# Side-chain requirements of a minibinder for a DUF1439 domain-containing protein

Target, a DUF1439 domain-containing protein: MAPRHPRRFWIAAMVAAAITTGCMPLGLPRTIVITEAQLQEKLAEHFPVQQRLMAVLDIEVQRPQVRLLPERGRVAAVLNVDATERLSRKRLRGRLDADSQLRFDPRDMALKLSGVRVSTLDVQDAGGNWPAPLHNAALLLAEQLLEGQVVWRASASQAERLARLGVQAVDVQVTSRGIEITLDAAAAGALPD

Starting minibinder: NEEEEEKEEQKKKFEKIEKLADIIFNSIMDNFEKEGEEKVEELEEEGEEEKEELEEEIEEKMEEYRDGFSDMMLFLQILSEIASSN

Predicted starting complex, target first:
């Protein structure tokens, strides 16, 4: 079975395709729109993902169910994970419902999650229900774990190309049209003299 | 070498989450145990059988909390590994 691309590549593929199809823009700021349908199509190409952790835990990550929330400028996702411990055959099924803003961090040249909210964390085995205090702690801990998570990082060549094109800012917003990525030279660079 | 630094940073982040989870869980268990002991004391004049039944319920709930915590930590570890694999 051929190895699959890492999960980060689904966002990177969408951003890279937008940059490459705009090959040699004529120095103007550009807005690239990634629609929910395009995002879902790319996810379908790269999922499910199978992975082995700690040599004993077989994991299958299902395709995230992604929805854009333009009224709040956020992206929502439902992630389902199946895990089987190889020695005991214990099965664990986890579901995570979360939403977040997307923020570009120019120090890292990376797109990161910001303001993560976890609304559901459900972990099932033969054991049943979690007590409410434990459930509330799980939501908080998952939010802390995911906050600032990098979902895309520019390669060295992509960062150099953006610098050569004079791009000083990358703004990312979720709107009714989709995820809008704006490549812009800072307004300060527009002064004559 | 940069990939190794990202994995180490993510591992340190999960270790901080794990320590926080331990603190929170111990607080939850301490509070539940104290509430249970107070209820058992309220029943001391009513009957030994009722007290024993409540103590058994408390112990069953504590075991449920421990099992749930173990599953929660496993799932959080899975999330951390998924995040670090990118």

All structures and binding outcomes described here were computed rather than measured, so each is a prediction based on a modeled interface.

## The C-terminal end of the binder and its surroundings

The first round introduced L79→Q in the binder's second helix, where the leucine had packed against target L96. Compared with the baseline (the best design so far, here the starting sequence), predicted binding was far weaker. The variant had no reliable bound structure, probably because a polar amide is costly to bury against a hydrocarbon surface.

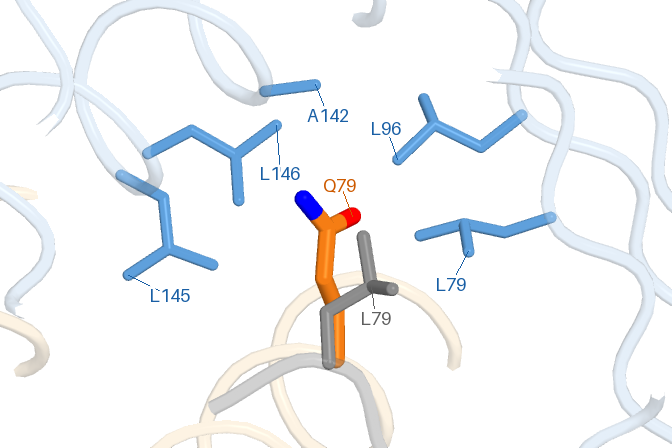
Binder L79→Q near target L96, L145 and L146, with the old side chain in gray, the new one in orange and target residues in blue. In every panel, a dashed line is a polar contact in that particular model; a bond that most other predictions lack is treated as absent in the text.

The next mutation, M72→K, replaced a methionine that lay against target W130, L134, A138 and L141. Predicted affinity stayed about the same, and the baseline was kept. The lysine retained the contacts with W130 and A138 and formed a hydrogen bond to the backbone of target L121. Its long aliphatic stem plausibly stood in for methionine while its amine found a polar partner.

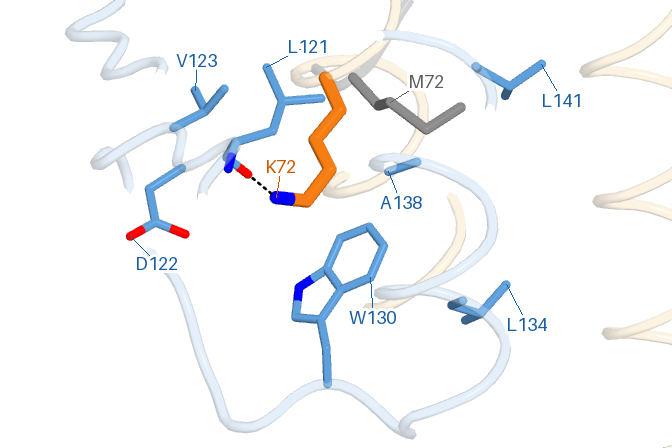
Binder M72→K among target L121, W130, L134, A138 and L141.

In F25→W + I82→P, the binder's phenylalanine had only grazed target L134, whereas its isoleucine had rested on target V61. The modeled complex suggested that the pair loosened binding. The tryptophan made no persistent contact, and the proline merely brushed target Q51. Proline tends to disrupt helices and here lost a hydrophobic contact, making it the likelier cause, although the mutations were not tested separately.

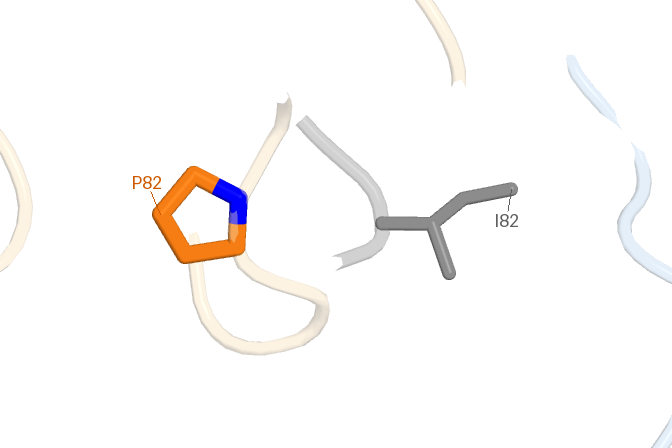
Binder I82→P, with the old binder superimposed on the new pose and no target residue near enough to be drawn.

S80→G removed a small binder side chain that touched target L145. Predicted affinity decreased sharply, and no dependable complex emerged. So small a contact hardly explains the loss, and glycine's flexibility may also have destabilized the helix.

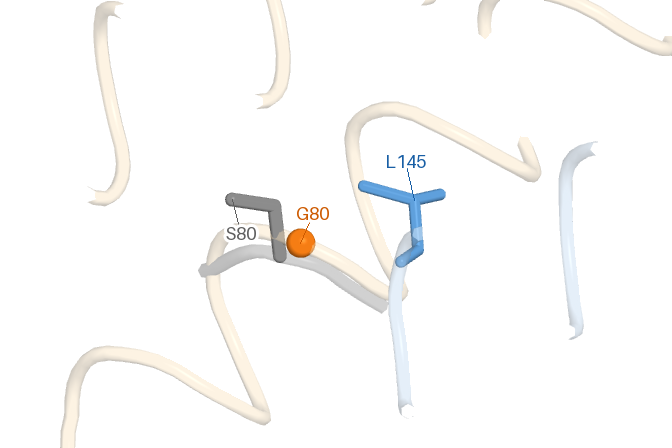
Binder S80→G beside target L145.

I78→D replaced a binder isoleucine seated on L57 and I59 in the target's strands. Against the baseline, the variant was predicted to bind far more weakly. It could not be placed with confidence, presumably because a carboxylate would have to shed its water against side chains that offer no hydrogen bonds in return.

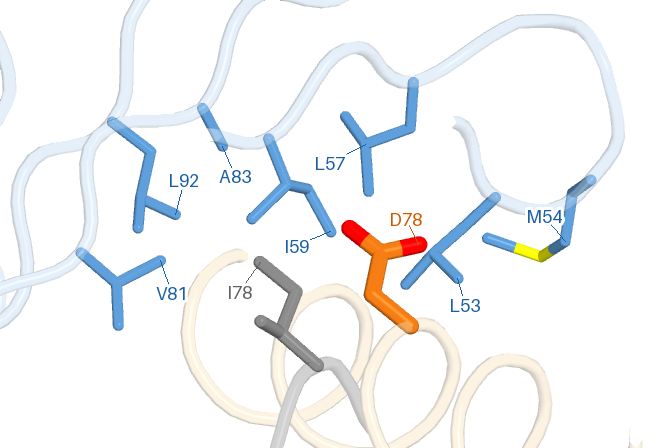
Binder I78→D near target L57, I59 and V81, with the variant superimposed on the earlier design's pose.

## Contacts with the target's strands, loops and helices

The following round made D71→L, at a binder aspartate that formed a salt bridge with target K90. Predicted affinity went down. The leucine only skimmed target L92, V123 and A126, so a charge pair appeared to have been exchanged for too little packing to compensate.

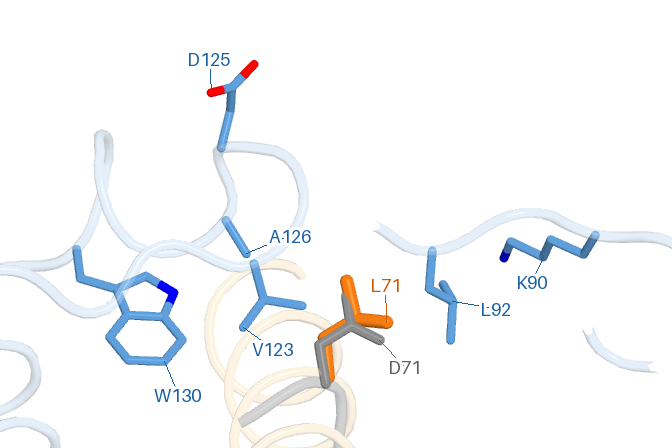
Binder D71→L near target K90, L92, V123 and A126.

A21→D altered the binder's first helix, where the alanine sat against target L141. The model suggested that this greatly loosened binding, and it yielded no trustworthy pose. A larger, charged side chain was probably ill suited to such close contact with a leucine.

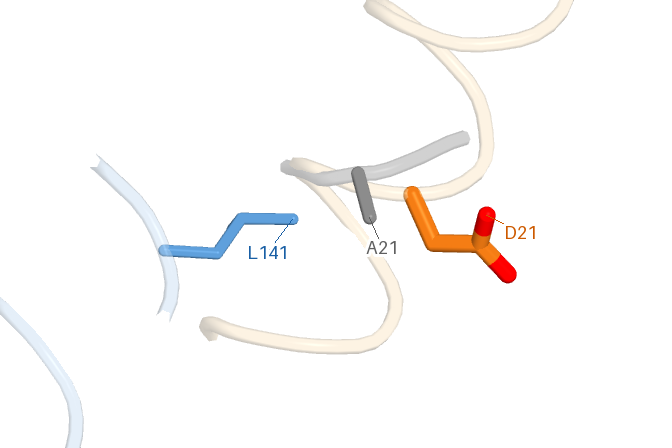
Binder A21→D beside target L141.

Y65→E replaced a binder tyrosine that packed on P131 in a target loop. Predicted affinity decreased steeply, with no well-defined complex. Aromatic rings pack favorably against proline, and glutamate likely could not supply a comparable surface.

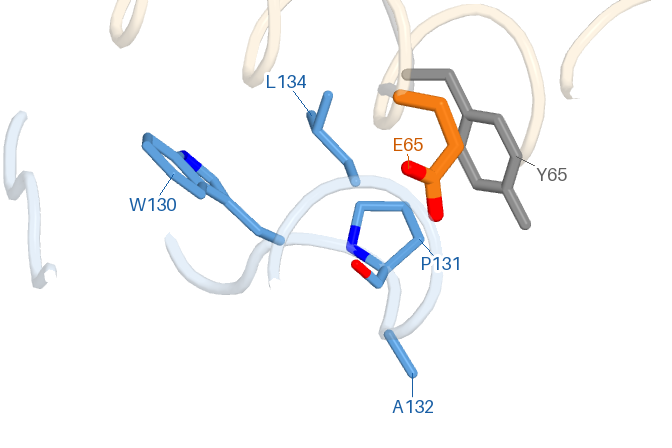
Binder Y65→E near target W130, P131 and L134, with the variant overlaid on the earlier design's pose.

F75→D changed a binder phenylalanine nestled among target V81, L92, G94, L96, L121 and V123. Relative to the baseline, computed binding was much weaker, and the binder's placement was uncertain. The mutation presumably both vacated a hydrophobic pocket and put a charge inside it.

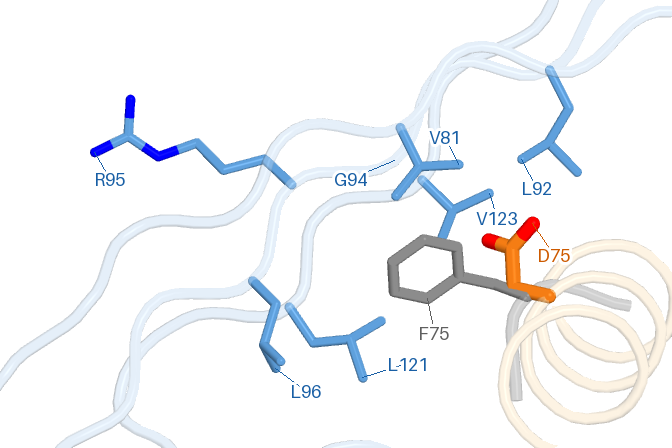
Binder F75→D among target V81, L92, L96, L121 and V123, with the variant laid over the earlier design's pose.

F69→I + L79→H combined mutations at binder residues that had contacted target L134 and L96, respectively. Predicted affinity fell a long way, and no reliable structure was obtained. Histidine, like glutamine before it, brought polar atoms to position 79, which supported the inference that this site prefers a nonpolar residue. The isoleucine's share of the loss could not be separated.

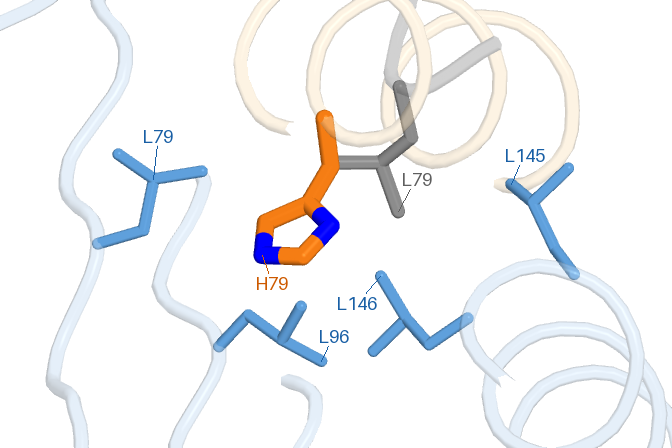
Binder L79→H near target L79, L96, L145 and L146.

I78→Y returned to the binder isoleucine that lay on target L57 and I59. The modeled complex suggested looser binding than the baseline, though the loss was smaller than with aspartate. The tyrosine kept L57 and reached target A83 and L92 but left I59, while binder F75 lost contact with target V81 and L96. The ring seemed to suit the site better than a charge, yet to be bulky enough to disturb the neighboring anchor.

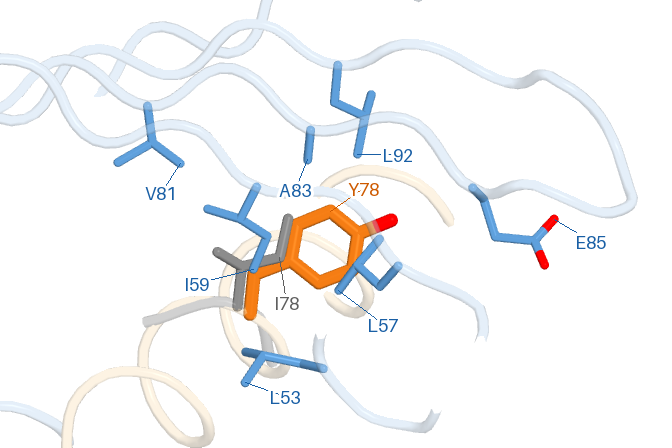
Binder I78→Y among target L57, I59, A83 and L92.

## The margins of the interface

E81→N replaced a binder glutamate that leaned on target L53. Predicted affinity increased, and the variant became the baseline. The asparagine retained L53 and formed a hydrogen bond with target Q51, while binder L79 gained contact with target L145. A neutral amide was probably easier to accommodate beside a leucine than a carboxylate, while still able to engage a polar neighbor.

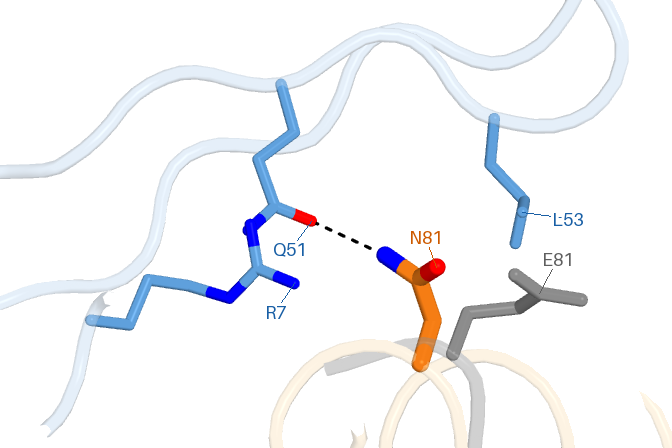
Binder E81→N near target R7, Q51 and L53.

I24→M + A83→L was then added. Binder I24 had made only glancing contact with target A137, L140 and L141, while binder A83 had touched target Q149 and hydrogen-bonded through its backbone to target R8 and Q149. Against the new baseline, predicted binding was stronger, and both mutations were carried forward. The methionine settled onto A137 and L141, and the leucine packed against target L145, L146 and Q149, although the backbone hydrogen bonds were no longer seen. Both longer side chains plausibly covered more of the target's hydrophobic helical surface, but neither could be credited alone.

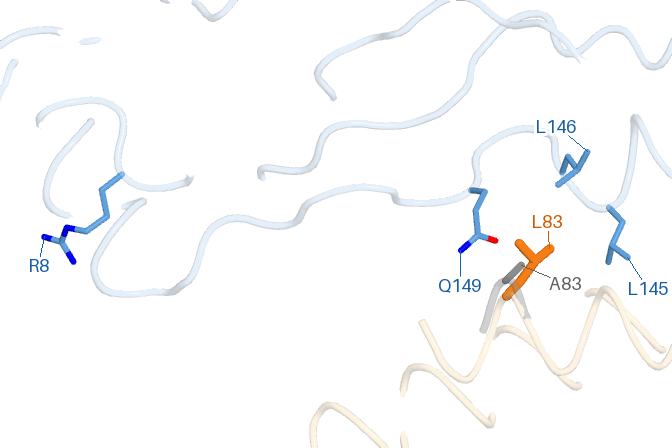
Binder A83→L near target R8, L145, L146 and Q149.

F25→M + E60→R changed a binder residue that grazed target L134 and another with no lasting target contact. Predicted affinity was essentially unchanged, so the baseline stood. The methionine likewise only grazed L134 and the arginine found no steady partner, consistent with both positions contributing little directly to the interface.

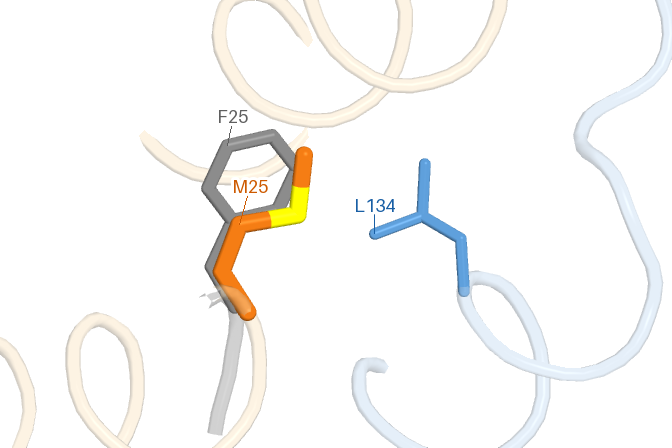
Binder F25→M beside target L134.

In G68→A + L74→F, the binder's glycine had lightly touched target W130 and L134, and its leucine had packed on target L92. The model suggested that these mutations loosened binding, and they were not retained. The alanine packed on W130 and the phenylalanine on target L57 and L92, but binder Y65 lost L134 and binder D71 lost its salt bridge to target K90. Added bulk at either position may have displaced these neighbors.

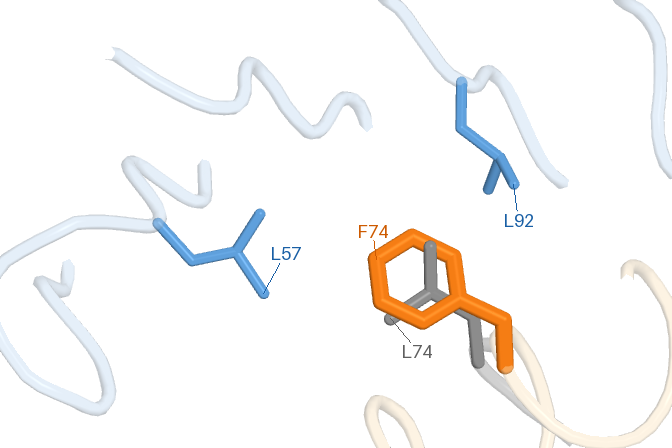
Binder L74→F near target L57 and L92.

## What the target wants from a binder

The best design carried I24→M + E81→N + A83→L. It was predicted to bind far more strongly than the starting design, with a confidently modeled interface.

Its sequence was: NEEEEEKEEQKKKFEKIEKLADIMFNSIMDNFEKEGEEKVEELEEEGEEEKEELEEEIEEKMEEYRDGFSDMMLFLQILSNILSSN

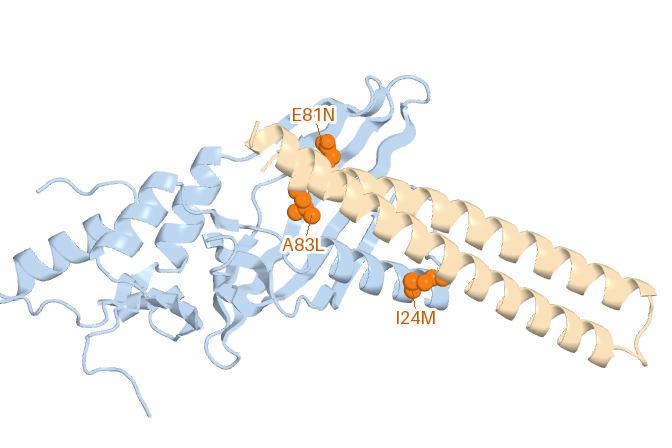
The final complex, with the target in pale blue, the binder in pale orange and side chains that differ from the start as orange spheres.

The predictions favored a hydrophobic core on the binder's second helix: an aromatic anchor at 75 against target G94, L121 and V123, a compact aliphatic residue at 78 against L57 and I59, and leucine at 79 against L96 and L145. They also favored tyrosine at binder position 65 over target P131 and alanine at 21 against target L141. Methionine at 24 and leucine at 83, tested only together, extended the packing along the target's helical surface.

Polar residues were favored at particular binder positions: aspartate at 71, paired with target K90, and asparagine at 81 beside target L53. In the final model binder S85 had taken over the hydrogen bond to target Q51, so that bond may not be the asparagine's main contribution. Binder position 72 tolerated lysine, and positions 25 and 60 appeared permissive.

The predictions argued against acidic residues at binder positions 21, 65, 75 and 78, polar residues at 79, tyrosine at 78 and glycine at 80. Less directly, from paired mutations, they disfavored proline at 82 and added bulk at 68 and 74 together. New contacts were no guarantee of higher predicted affinity when established ones were lost alongside them.